Minibinder mutations against a Caballeronia response regulator protein

The target was a response regulator protein from Caballeronia: MQSLLIVEDNPRDLDLTLIALESYSDSLAIETARDGEEALAYLRREGRWLRRVGDDPALVLMDLKLPKMDGFDVLQEIRRTPKIALLPVVALTSSCESRDLRRCYESGINAFVVKPMNFGEFSKTLSFVAAFWLRLNRRPSSARTA

Starting binder: SYEELLKEMEEEVEEILDELAESVQANGLIMSPEDQEKLYAAARRYSEVEKRYKEKLEKLKKQ

Predicted complex (target, then binder):
């Protein structure tokens, strides 16, 4: 079973993201992290995830505004960690400012989602983004790591 | 009907996803802003049609 990691510190935004992806609940294990340090520990199998079994996530959905370590720093650390350097990362952002977009691409982002105010649009956007990236990973993560 | 429109939009989305897969794979798995806009525009249109359909169903329930 493929997994998806959501990195989001805001409980309301996390709940909305989980609801938007509800149609995948039978086919996708959805994991969550509430800050950048927790996300990296999960991905690197450190701390309480030292003995985590199973494949790496097929997709990381990550808010750029995170406490302690911002999403740009998390992305850079992912790209510097050989075993996870190629993981697809989609940034979640409240803004489409040129500077933030440029930083995303310079930091090695695969795509980004500007959080719309309309939940219906947000839900459909996330559904299509997930469908797209999971489709590209048609050879399941378990096949790549098993 | 709305049902027919939704079906047509689902087929359009599948075509868009196929086109984007080719483009993104050719671009080192980076989705360009232009490609992202194609995906977002499809999502906005689909969301609007779904909203109108649900509102129609709610009106019928109140009768």
């Amino acid at each position: 079973m493929q997994s998806l990691l959501i990195v989001e510190d805001n409980p309301r935004d996390l709940d909305l993201t989980l609801i938007a992806l509800e149609s995948y609940s039978d086919s996708l294990a959805i994991e969550t992290a509430r800050d950048g340090e927790e996300a990296l520990a999960y991905l690197r199998r450190e701390g309480r995830w030292l003995r985590r079994v199973g494949d790496d996530p097929a997709l990381v959905l990550m808010d750029l505004k995170l406490p302690k370590m911002d999403g740009f720093d998390v992305l850079q650390e992912i790209r510097r960690t050989p075993k996870i350097a190629l993981l697809p990362v989609v940034a979640l952002t409240s803004s489409c400012e040129s500077r933030d977009l440029r930083r995303c691409y310079e930091s090695g982002i695969n795509a980004f989602v500007v959080k719309p105010m309309n939940f219906g649009e947000f839900s459909k956007t996330l559904s299509f983004v997930a469908a797209f990236w999971l489709r590209l990973n048609r050879r399941p993560s378990s096949a790549r790591t098993a | 009907s709305y049902e027919e429109l939704l079906k047509e939009m689902e087929e359009e989305v599948e075509e868009i996803l196929d086109e984007l897969a080719e483009s993104v794979q050719a671009n080192g798995l980076i989705m360009s802003p232009e490609d992202q806009e194609k995906l977002y525009a499809a999502a906005r249109r689909y969301s609007e049609v779904e909203k109108r359909y649900k509102e129609k169903l709610e009106k019928l329930k109140k009768q």

All structures, gains and losses described here were computational estimates rather than measurements.

Trial 1. A21E+L29Y changed the binder's A21 in helix 1, which grazed target F132 and L136, and its loop residue L29, whose backbone hydrogen-bonded to target N110. The variant ranked better and became the working design. E21 lay against F132 and L136 and formed salt bridges with target R135 and R139. Y29 kept the N110 bond, reached L136 and hydrogen-bonded to the backbone of target A143. Charge pairing and added surface may both have helped.

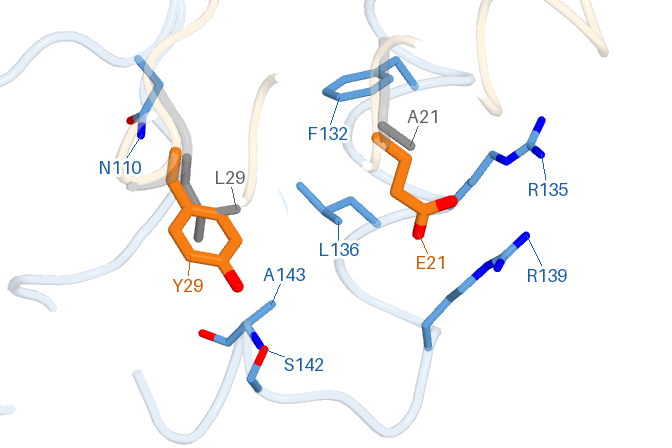
A21E+L29Y, with old side chains gray and new ones orange, among blue target residues including N110, R135, R139 and A143. Each close-up shows one of several predicted models, with close polar atoms joined by dashes; a bond that most other predictions lack is treated as absent in the text.

Trial 2. I30P+A43V replaced loop residue I30, which rested on target Y105, and A43 of helix 2, which sat against target K124, T125 and F128. It ranked far worse, and no reliable complex emerged. Proline may have distorted the loop, or branched valine crowded a tight spot.

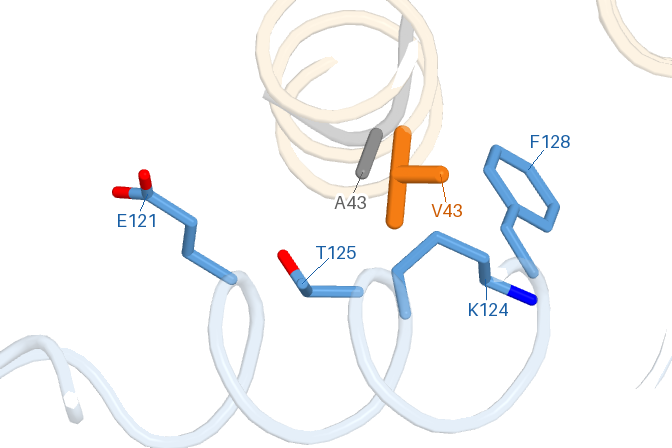
A43V overlaid on the earlier pose, near target K124, T125 and F128.

Trial 3. A43N+Y46W altered two helix 2 residues that both touched target K124 and F128. The pair was predicted to bind far worse. N43 retained only F128, W46 found no stable partner, and binder R44 lost its salt bridge to target E121. The larger side chains probably unseated this stretch of helix.

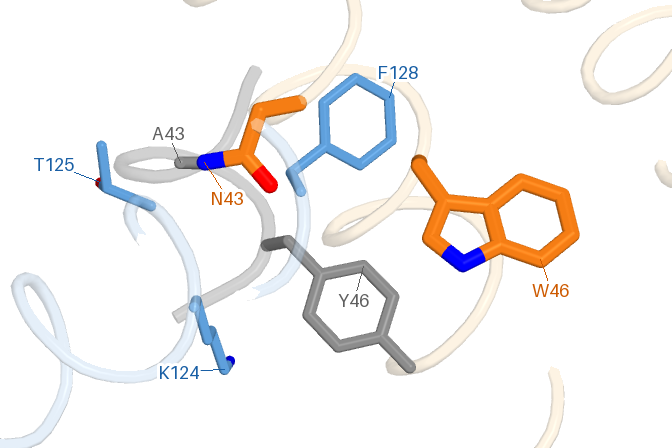
A43N+Y46W beside target K124, T125 and F128.

Trial 4. E21S+L39D removed the glutamate paired with target R135 and R139 and a helix 2 leucine lying on target F128 and V129. The result ranked far worse and could not be placed with confidence. Burying aspartate against hydrophobic residues was probably costly, and serine could not replace the salt bridges.

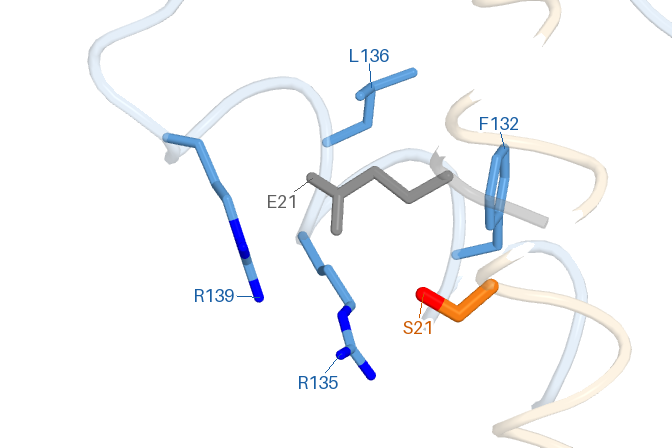
E21S overlaid on the earlier pose, near target R135 and R139.

Trial 5. E21R+Y29W+R44K changed that same glutamate, the tyrosine bonded to target A143, and the helix 2 arginine paired with target E121. This combination ranked worse. R21 touched only target L136, W29 lost the A143 hydrogen bond, and K44 made no salt bridge. Binder D18 also lost its bridge to target R135, consistent with an added positive charge repelling the target's arginines.

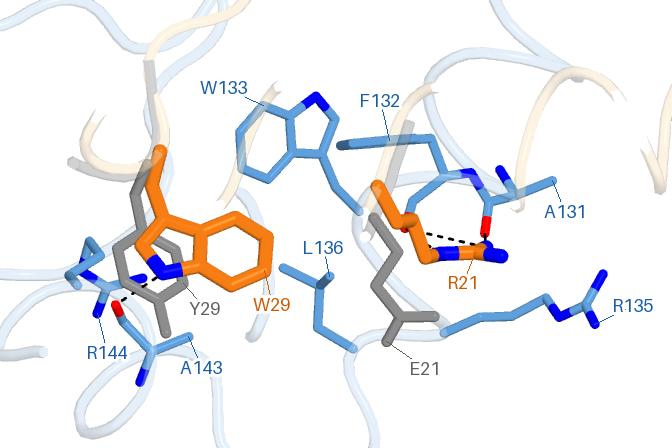
E21R+Y29W with target R135, L136 and A143.

Trial 6. E21A+M31I restored the starting alanine and replaced loop residue M31, which lay against target A111, F132 and W133 while its backbone bonded to target Y105 and N110. Predicted binding was far worse. I31 kept all those partners, whereas A21 merely grazed target F132 and L136. The missing salt bridges were a likely cause, although isoleucine's branching could also have hurt.

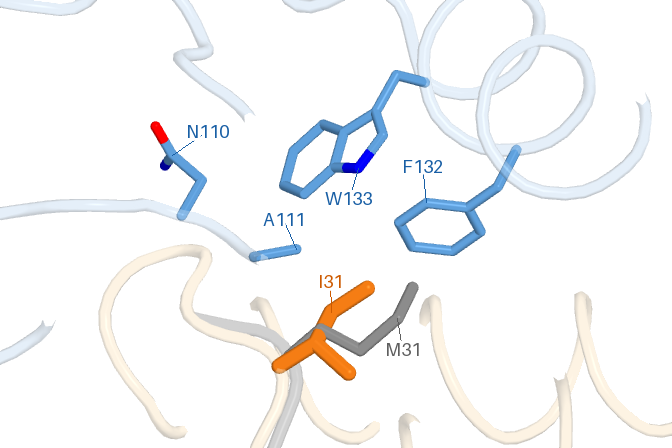
M31I among target N110, A111, F132 and W133.

Trial 7. Y29N+A43R+Y46N replaced the loop tyrosine on target L136 and A143, plus two helix 2 residues on target K124 and F128. It ranked far worse, leaving the binding mode uncertain. Losing two aromatic rings and putting arginine in alanine's space could each have contributed.

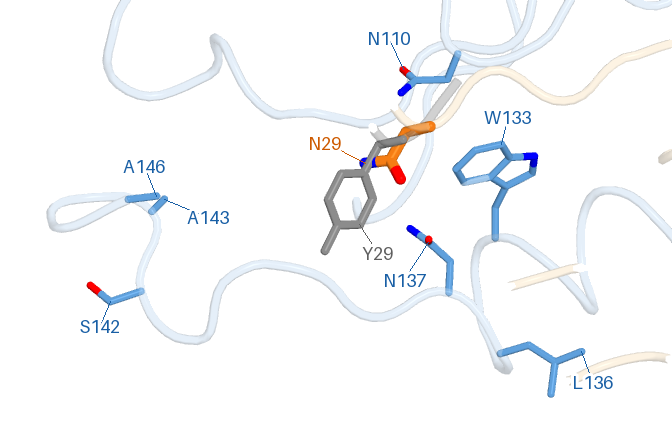
Y29N near target N110, L136 and A143.

Trial 8. L20F+A43L enlarged L20, a helix 1 contact of target F132, and A43, set against target K124, T125 and F128. The variant was predicted to bind far worse and had no dependable placement. As in earlier substitutions of A43, excess bulk was a plausible cause.

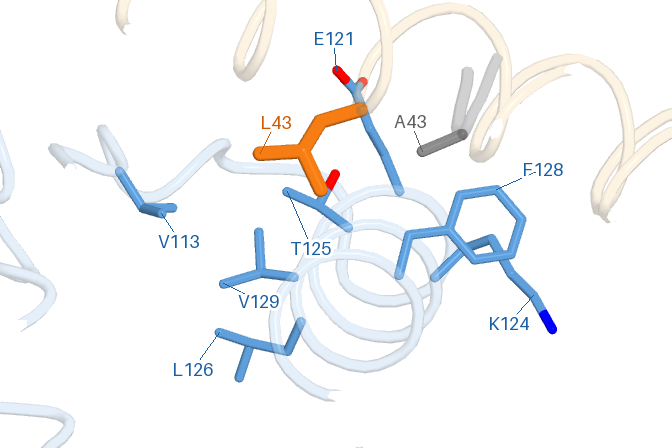
A43L overlaid on the earlier pose, near target K124, T125 and F128.

Trial 9. Q25E+M31P+Y46F changed loop residue Q25 on target L136, M31 with its backbone bond to target N110, and Y46 on target K124 and F128. The ranking was far worse, with no credible complex. Proline lacks an amide hydrogen and restricts the backbone, so it may have disrupted the loop's pairing with N110.

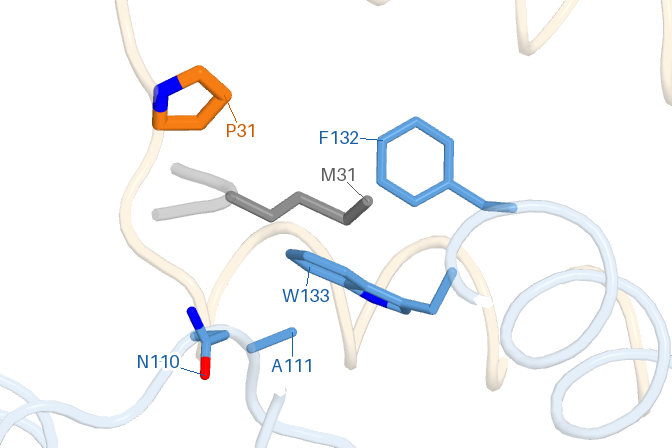
M31P overlaid on the earlier pose, near target N110, A111 and W133.

Trial 10. Y29E+A42K put charges in place of Y29, on target L136 and A143, and helix 2's A42, which brushed target F128. It ranked far worse and could not be positioned reliably. Both charges probably suited these nonpolar neighbours poorly.

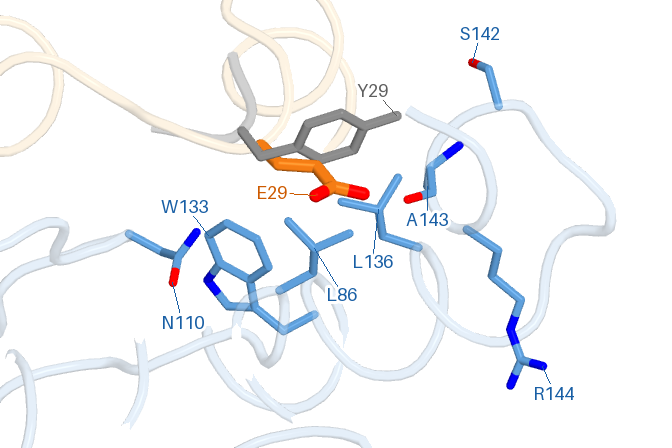
Y29E overlaid on the earlier pose, near target N110, L136 and A143.

Trial 11. L20F+Q25E+Q36N changed L20 on target F132, Q25 on target L136, and helix 2's Q36, which touched target A111 and F112 and bonded to the F112 backbone. Predicted to bind better, it became the working design. F20 spanned target F128 and F132, the shorter N36 kept the F112 bond, and E25 had no lasting contact. Broader aromatic packing may explain the gain, though no mutation was tested alone. The tolerance of F20 here also pointed to A43L as the problem in trial 8.

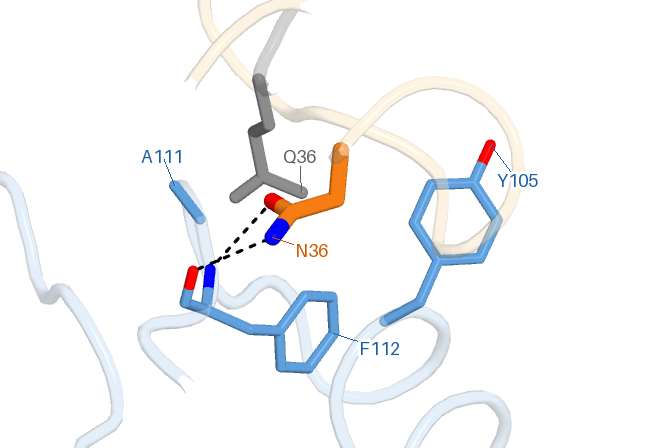
Q36N beside target Y105, A111 and F112.

Trial 12. M31G+Y46F altered M31, now holding only its backbone bond to target N110, and Y46, now resting on target F128 and A131. The pair ranked far worse, without a trustworthy bound structure. Glycine may have made the loop too flexible, though a cost from losing tyrosine's hydroxyl could not be excluded.

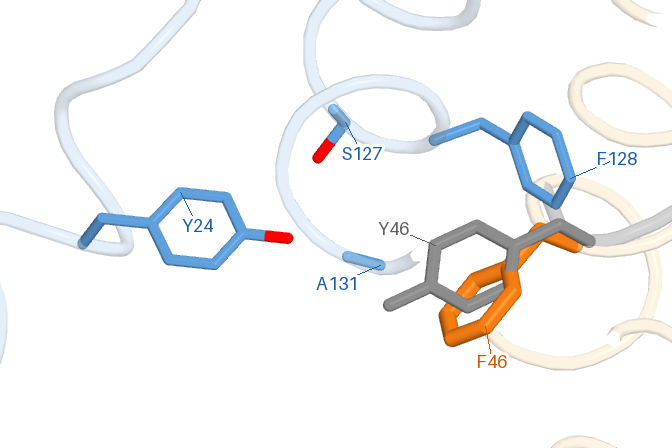
Y46F overlaid on the earlier pose, near target Y24, F128 and A131.

Trial 13. S23A+M31G+Y46F repeated those mutations and added one at S23 in helix 1, which had no consistent target contact. It too ranked far worse than the working design, and its placement stayed uncertain. Alanine favors helices but evidently could not compensate.

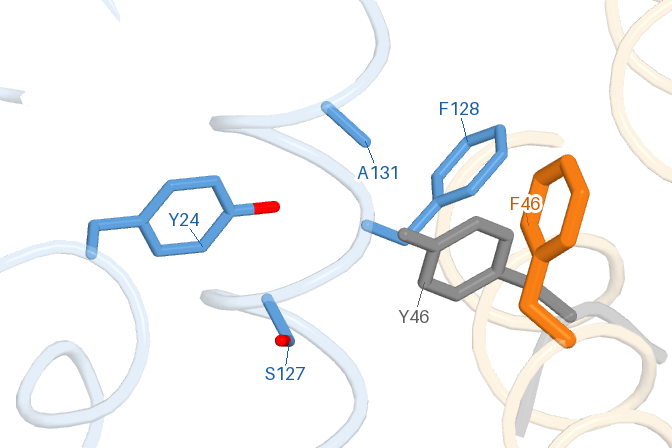
Y46F overlaid on the earlier pose, with target S127, F128 and A131.

Trial 14. M31G+A42S changed the loop's partner for target N110 along with A42, which now lay against target F128. Binding was predicted to be far worse, and no reliable complex formed. With Y46 intact, suspicion fell further on glycine, although polar serine may also have suited F128 badly.

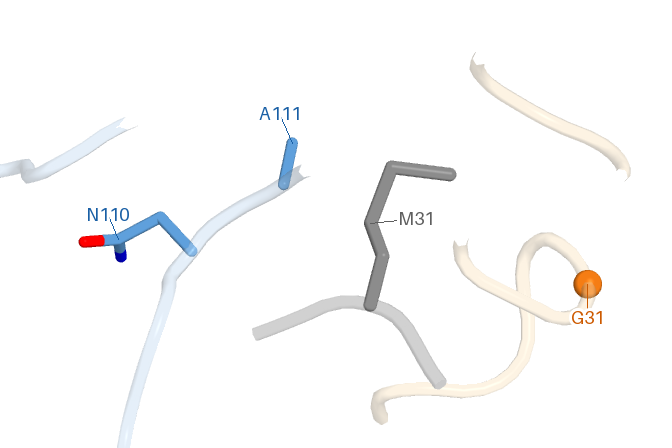
M31G overlaid on the earlier pose, near target N110 and A111.

Trial 15. M31G+L39M combined the same loop mutation with replacement of L39, nestled against target T125, F128 and V129. The variant ranked far worse. M39 additionally reached target V113 and W133, but the binder shifted, Y29 lost its bond to target N110, and binder E21 lost its bridge to target R139. This fitted the idea that M31 helped hold the loop in register.

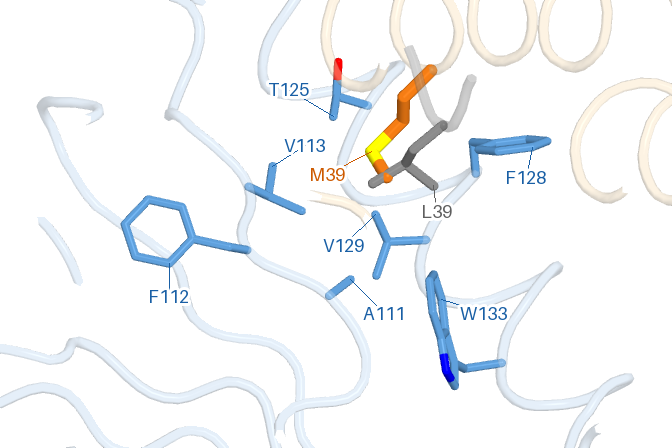
L39M among target V113, T125, F128, V129 and W133.

Trial 16. I30K+S32Q+L39R changed two loop residues lying on target Y105, with I30 also touching target G108, and the leucine on target T125, F128 and V129. It was predicted to bind far worse, with no convincing bound arrangement. Like aspartate before it, arginine at 39 probably put a charge where a hydrophobic group was needed, though the loop mutations may have contributed.

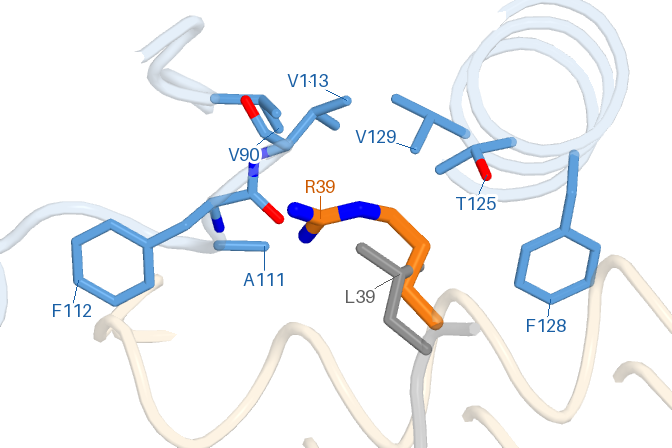
L39R overlaid on the earlier pose, near target T125, F128 and V129.

The best design came from trial 11 and carried L20F+A21E+Q25E+L29Y+Q36N. It ranked better than the start, with a confidently predicted interface: SYEELLKEMEEEVEEILDEFEESVEANGYIMSPEDNEKLYAAARRYSEVEKRYKEKLEKLKKQ

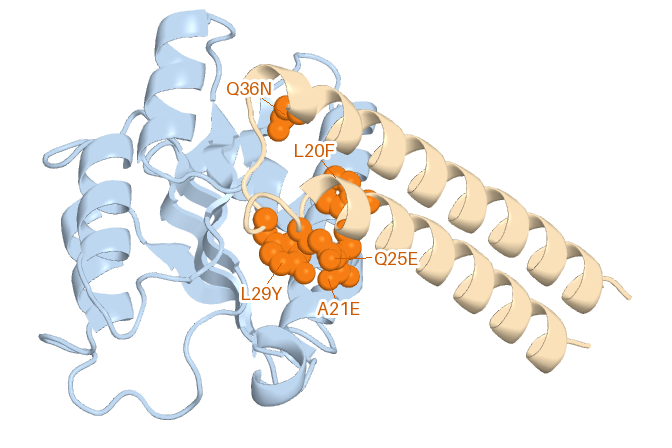
The final complex, with the target pale blue, the binder pale orange and the mutated side chains as orange spheres.

The predictions favored hydrophobic cover for the target helix bearing F128 and F132, supplied by binder L17, F20, L39 and Y46, with small alanines at 42 and 43. They also favored complementary charges around that patch: binder E14, D18 and E21 paired with target R135, E21 also with target R139, and binder R44 with target E121. In the binder's loop, tyrosine at 29 and methionine at 31 made backbone bonds to target N110, while I30 covered target Y105. An amide side chain at binder position 36 bonded to the target's F112 backbone.

Because mutations always came in groups, individual preferences remained inferences. The predictions argued against enlarging A43, putting charge at 39 or polarity at 42, giving up the acid at 21 or the tyrosine at 29, and placing glycine or proline at 31.